User: The target is a DUF600 family protein from Gammaproteobacteria.

Target sequence: MATLKEFVELVDHLIELTQEKTITWLREEAPSSLMINGSKVKHVYTTEYNNKNLRIYEELYKYYTDEDEYHWQNRTIIDFVDGEDSIFEFPQTSNSWDLLKAIQYRDVDIDGFMNDILKRK

Starting nanobody, numbered sequentially along the chain: EVQLVESGGGLVQPGGSLTLSCAASGSTFIFYEMAWYRQAPGKKRELVAGIESIGNPYYMDSVKGRFTISRDNAKNSVYLQMNSLRAEDTAVYYCAAIGFHSSRRSLSSLYWGQGTLVTVSS

Predicted structure:
Amino acid sequence: MATLKEFVELVDHLIELTQEKTITWLREEAPSSLMINGSKVKHVYTTEYNNKNLRIYEELYKYYTDEDEYHWQNRTIIDFVDGEDSIFEFPQTSNSWDLLKAIQYRDVDIDGFMNDILKRK
Amino acid sequence: EVQLVESGGGLVQPGGSLTLSCAASGSTFIFYEMAWYRQAPGKKRELVAGIESIGNPYYMDSVKGRFTISRDNAKNSVYLQMNSLRAEDTAVYYCAAIGFHSSRRSLSSLYWGQGTLVTVSS
Repeated sequence: MATLKEFVELVDHLIELTQEKTITWLREEAPSSLMINGSKVKHVYTTEYNNKNLRIYEELYKYYTDEDEYHWQNRTIIDFVDGEDSIFEFPQTSNSWDLLKAIQYRDVDIDGFMNDILKRK
Repeated sequence: EVQLVESGGGLVQPGGSLTLSCAASGSTFIFYEMAWYRQAPGKKRELVAGIESIGNPYYMDSVKGRFTISRDNAKNSVYLQMNSLRAEDTAVYYCAAIGFHSSRRSLSSLYWGQGTLVTVSS
């Protein structure tokens, strides 16, 4: 069985591939199945890598403090998918958020924006 | 699926200390966020403390500074160190596992242990 450290290493590798543009991520509207239980998800990012379909997204979910009370909590979810269906969800790792930020950096084209505004060579 | 067994409850005087343990069985402990809840007679079951799979703890205000949650992924175990105990800490304490499924709508969606009784009385 894979260890938590190995999942951290896998996520680090995905960050590197994203930064190098070896993999690219497609932004899609969140499927309704992710929000059935009252969770909020805006967009998902998907990619195909090594014959697997990966998805990453930020989930705002209810964390119940008793039978009636909850507060909203946030987390980053990475899973293998078949279409919209989750097949296998990664354990939470400290660097999952870093992957999401690397993807967003590319999706917004921060470098292009900075080059245009700052007139860099 | 995960099965949870609590231990370490008992009778203790105000100001005393107690350590609760929760042993998890099943192959998937590292995928769960773990928590301790408690239920006093006639009251709702309420969150005490939780801990992410990666070890980041969080506490309700009523126990912050007095209780410490920890986990040992190698032993599939979660612990609650309770210090400076007060009469209002008297309750049945439950270990809970919070799954990664999208069905996180209520306390009934968690995996629960049988509970262990903590009584704080002079």

All structures and binding effects discussed here are computed predictions, not laboratory measurements.

The binder's S103, in CDR3, just grazes target N37. Would you expect S103->L to loosen the binder's hold?

Model: No, the predicted hold is about the same. Leucine finds no lasting contact, so its bulk probably goes unused. The starting design remains the template, the best so far on which each mutation is made.

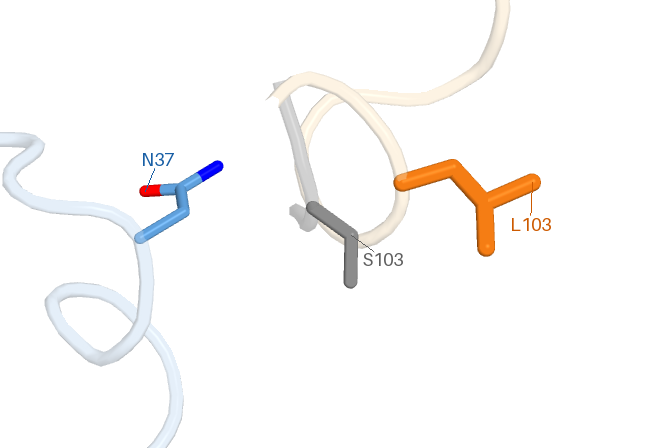
S103->L near target N37, with the old side chain gray, the new one orange and target residues blue. Only one of the repeated predictions is pictured each time, with dashes for its possible hydrogen bonds; the discussion ignores those that don't recur across predictions.

User: F100 in CDR3 rests against target E89 and P91. Compared with the template, does F100->Y improve binding?

Model: No, predicted binding is on a par, and the template stays. Tyrosine lies against target R75 and E89, and its backbone hydrogen-bonds to R75, perhaps compensating for the lost P91 contact.

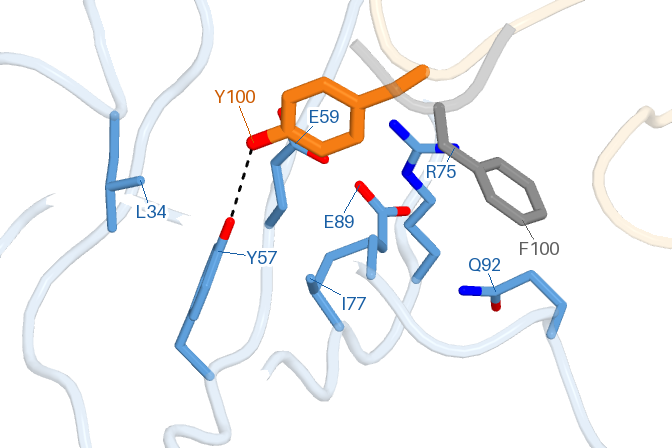
F100->Y with target residues including R75, E89 and Q92.

User: F31 in CDR1 nestles against target F88, F90 and P91. Explain what F31->V does to binding.

Model: It impairs predicted binding, so F31 stays. This design cannot be placed reliably on the target, but valine is plausibly too small to cover that hydrophobic patch.

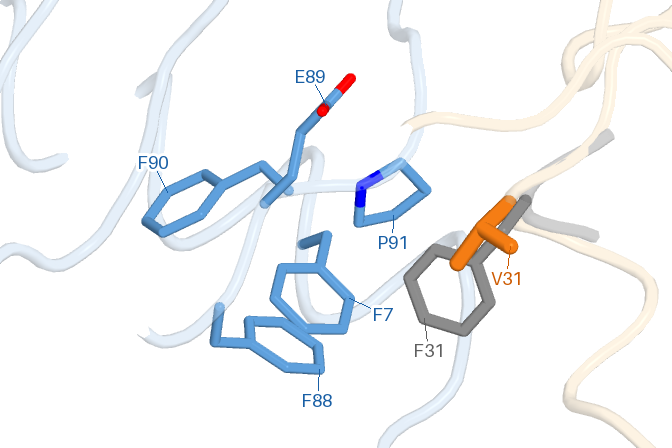
F31->V beside target F88, F90 and P91.

User: E33 in CDR1 lightly touches target Y61 and Y63. Is the E33->V design a poorer binder than the template?

Model: Yes, it is predicted to be far poorer and is dropped. Its binding position is uncertain, and glutamate's faint contacts do not explain so large a loss. A polar group may be needed near those tyrosine hydroxyls.

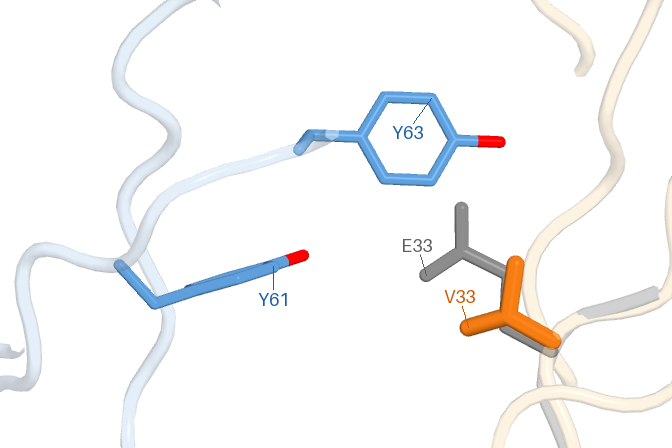
E33->V laid onto the template's pose, near target Y61 and Y63.

User: Return to the binder's F100, against target E89 and P91. Report the expected outcome of F100->Q.

Model: Binding is expected to improve greatly, and this design becomes the template. Glutamine keeps contact with target E89 and hydrogen-bonds to the backbone of E89 and F90. Its own backbone bonds to target R75, but so does tyrosine's, so the side-chain amide is the likelier source of the gain.

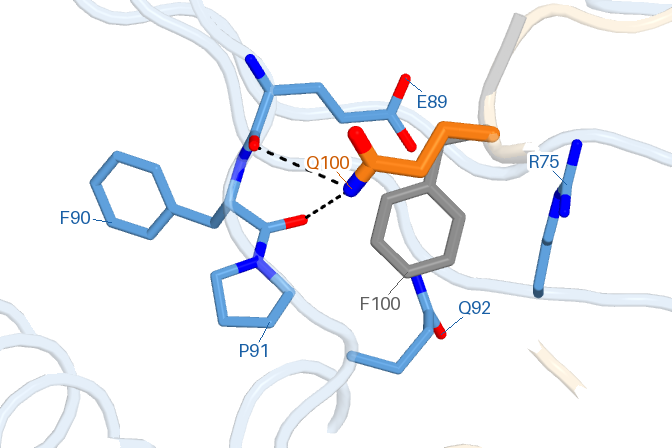
F100->Q with target R75, E89 and F90.

User: The binder's F31 now sits against target F88 and P91. Does the F31->R design hold on more tightly?

Model: Seemingly not; its predicted grip loosens sharply, and F31 is kept. No dependable bound arrangement emerges. A charged group probably suits this nonpolar surface poorly.

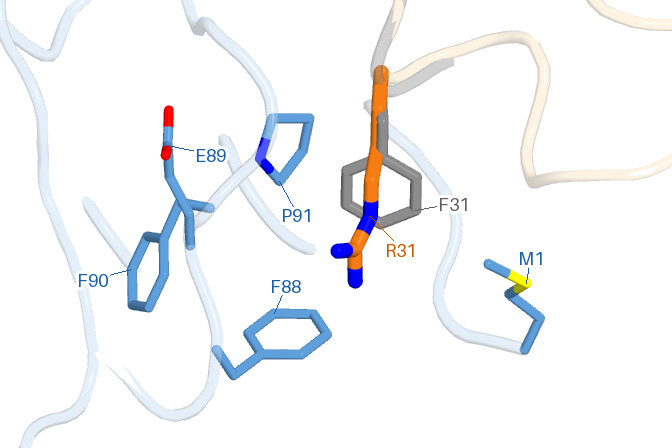
F31->R laid onto the template's pose, by target F88, F90 and P91.

User: T28 in CDR1 brushes target M1. Would you expect T28->I to loosen the hold?

Model: Yes, the modelled hold loosens, so T28 stays. Isoleucine makes fuller contact with target M1, which leaves the decline unexplained.

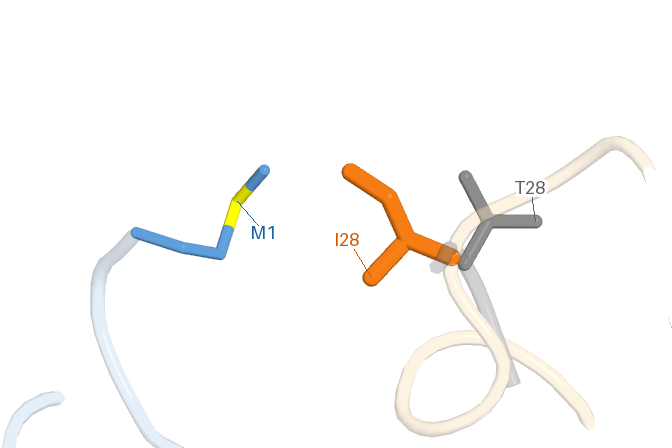
T28->I next to target M1.

User: S53 in CDR2 has only slight contact with target L4 and Q92. Does S53->I improve binding over the template?

Model: No, predicted binding declines, and serine is retained. Isoleucine presses against target L4, P91 and Q92, yet a small polar residue may fit better beside this target loop.

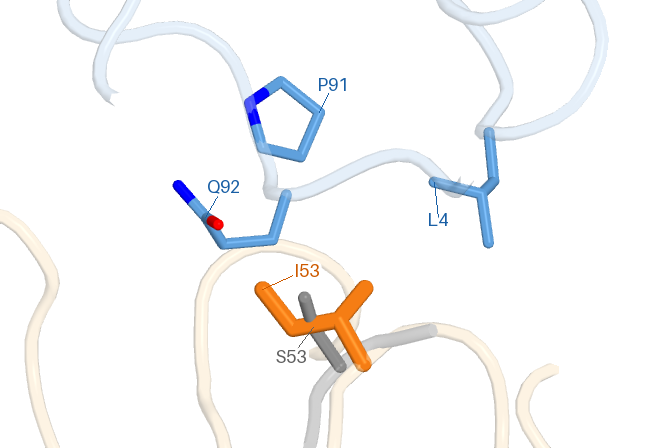
S53->I among target L4, P91 and Q92.

User: Y58 in CDR2 lies against target Y63 and hydrogen-bonds to it. Explain what Y58->I does to binding.

Model: It enhances predicted binding and joins F100->Q in the template. Isoleucine only skims target Y63 and Q73, while the binder's E33 gains a hydrogen bond to target Y61. Removing the large ring may let neighboring residues settle better.

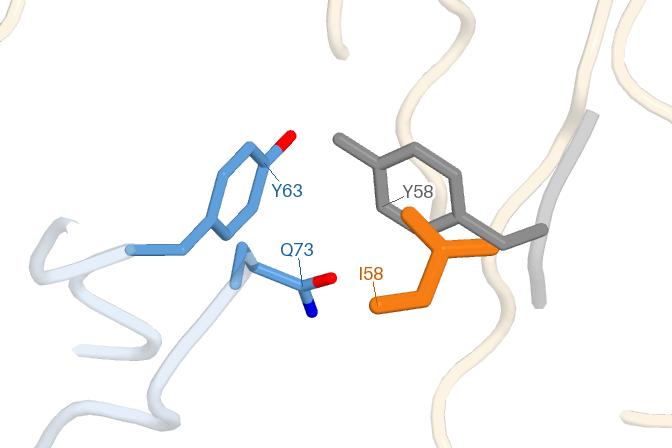
Y58->I near target Y63 and Q73.

User: R105 in CDR3 grazes target Y64. Is the R105->L design a poorer binder than the template?

Model: No, it is predicted to be equivalent and is not adopted. Leucine touches target Y64 just as lightly, suggesting that the positive charge contributes little.

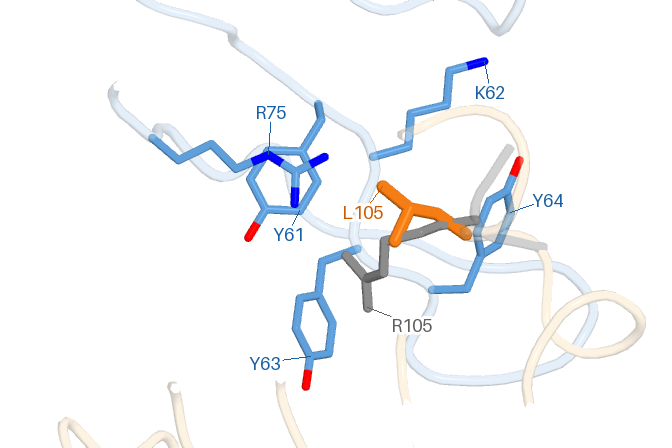
R105->L with target residues including Y63, Y64 and R75.

User: In this template, the binder's F31 contacts target F88, F90 and P91. Report the expected outcome of F31->Y.

Model: Expected binding is comparable, so the template stands. Tyrosine covers the same residues, consistent with an aromatic ring being what matters. Elsewhere, binder I58 settles against target Y63, while binder S53 loses its hydrogen bond to the target's Q92 backbone.

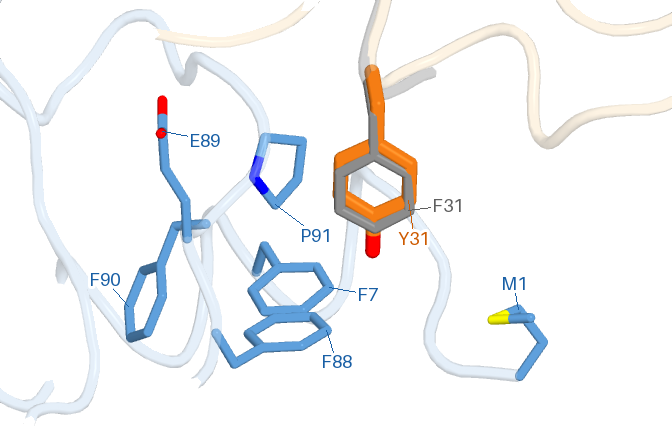
F31->Y beside target F88, F90 and P91.

User: S106 in CDR3 only just reaches target Y64. Does the S106->E design hold on more tightly?

Model: Seemingly not; its computed grip stays similar, and the template is unchanged. Binder E106 and R105 both lean on target Y64, but R105 also comes near the target's positive R75. Repulsion may offset the added packing.

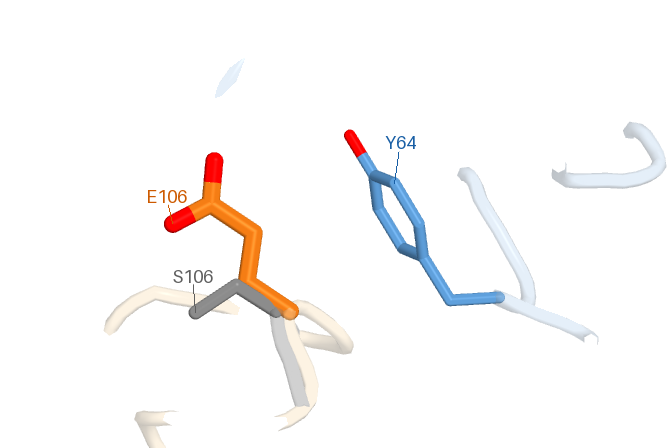
S106->E next to target Y64.

User: The binder's S103 now rests on target N37. Would you expect S103->L to loosen this template's hold?

Model: No, the predicted hold is again about the same, and serine stays. Leucine merely brushes target N37, so that contact seems to matter little.

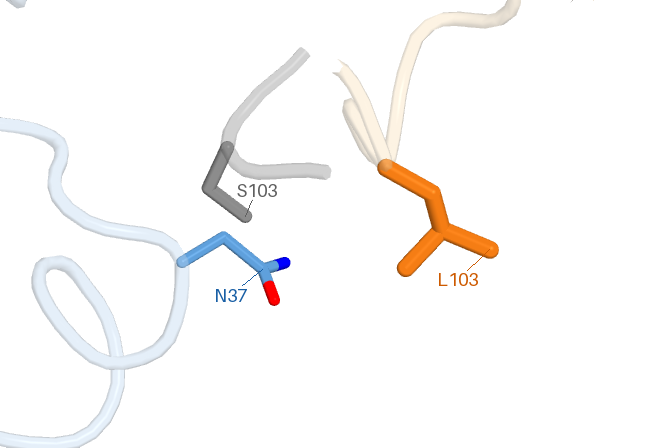
S103->L near target N37, with the old binder laid onto the new pose.

User: Consider the binder's F31 again, against target F88, F90 and P91. Does F31->M improve on the template?

Model: No, predicted binding declines, so F31 remains. Methionine keeps target F88 and P91 but loses F90. With tyrosine tolerated and valine and arginine disfavored, the patch appears to prefer a broad, flat ring over hydrophobicity alone.

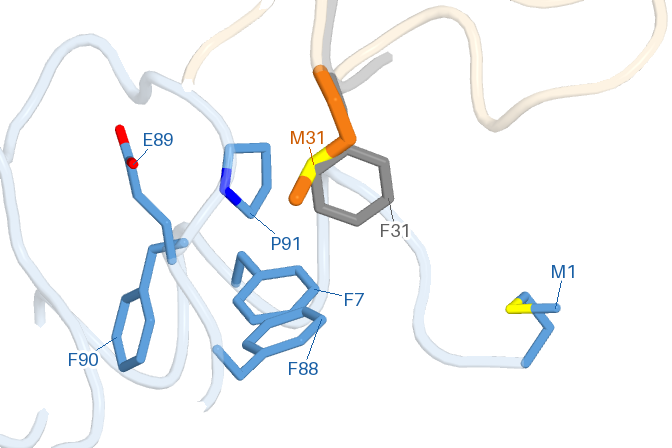
F31->M with target F88, F90 and P91.

User: I54 in CDR2 lies along target Q92, T93 and S94. Explain what I54->D does to binding.

Model: It enhances predicted binding and enters the template. Aspartate keeps contact with target T93 and hydrogen-bonds to the S94 backbone, probably suiting this polar loop better than a hydrocarbon does. Binder E52 now meets target Q92, and binder E33 shifts its hydrogen bond from target Y61 to Y63, also resting against that residue.

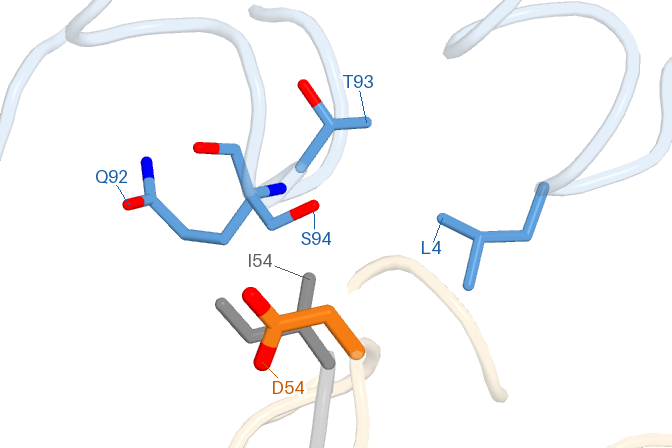
I54->D alongside target Q92, T93 and S94.

User: G50 in CDR2 scarcely contacts target Y63. Is the G50->V design a poorer binder than the template?

Model: Yes, far poorer by prediction, so glycine stays. Valine presses on target Y63, but binder E33 and I58 lose their packing there, and E33 loses its hydrogen bond. Glycine probably leaves room that the tyrosine needs.

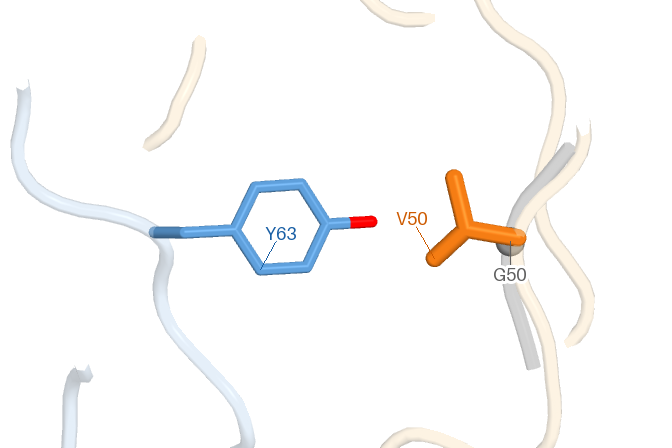
G50->V beside target Y63.

User: R104 in CDR3 lies against target E59 and Y61, forming a salt bridge with E59 close to the like-charged R75. Report the expected outcome of R104->E.

Model: Expected binding is comparable, and the template is kept. Glutamate only grazes target N37 and Y64, and binder R105 no longer rests on N37. Relief from repulsion by target R75 may balance the lost salt bridge.

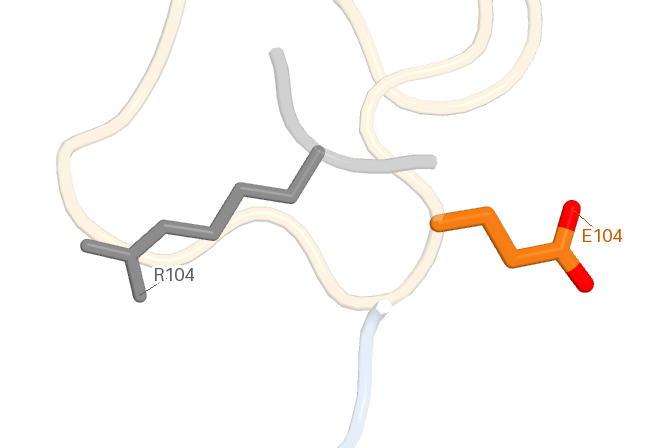
R104->E, with the old binder laid onto the new pose and no target residue close enough to draw.

User: Which design ranks best overall?

Model: The one carrying I54->D, Y58->I and F100->Q. It is predicted to bind far better than the start, with a confidently modelled interface.

Its sequence: EVQLVESGGGLVQPGGSLTLSCAASGSTFIFYEMAWYRQAPGKKRELVAGIESDGNPIYMDSVKGRFTISRDNAKNSVYLQMNSLRAEDTAVYYCAAIGQHSSRRSLSSLYWGQGTLVTVSS

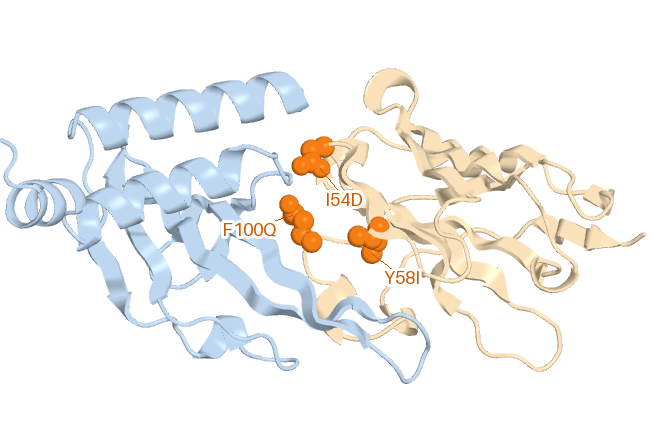
The whole final complex, with the target pale blue, the binder pale orange and side chains that differ from the start as orange spheres.

User: What does this target want from a binder?

Model: The predictions favor an aromatic ring at binder position 31 for the patch around target F88 and P91. They also favor polar side chains that bond to the target's backbone: glutamine at 100 for E89 and F90, and serine at 53 and aspartate at 54 for the loop from Q92 to S94. Around target Y63, they prefer the binder's E33, G50 and I58.

Binder Y37, K44, L47, M60 and L107 hold the target stretch from Y63 to D68 in the model, though no mutation probes them. Binder positions 103 to 106 tolerate the substitutions tried, without gain.

The binder changes to avoid, by these predictions, are valine at 33 or 50, isoleucine at 28 or 53, and loss of the ring at 31, especially to arginine.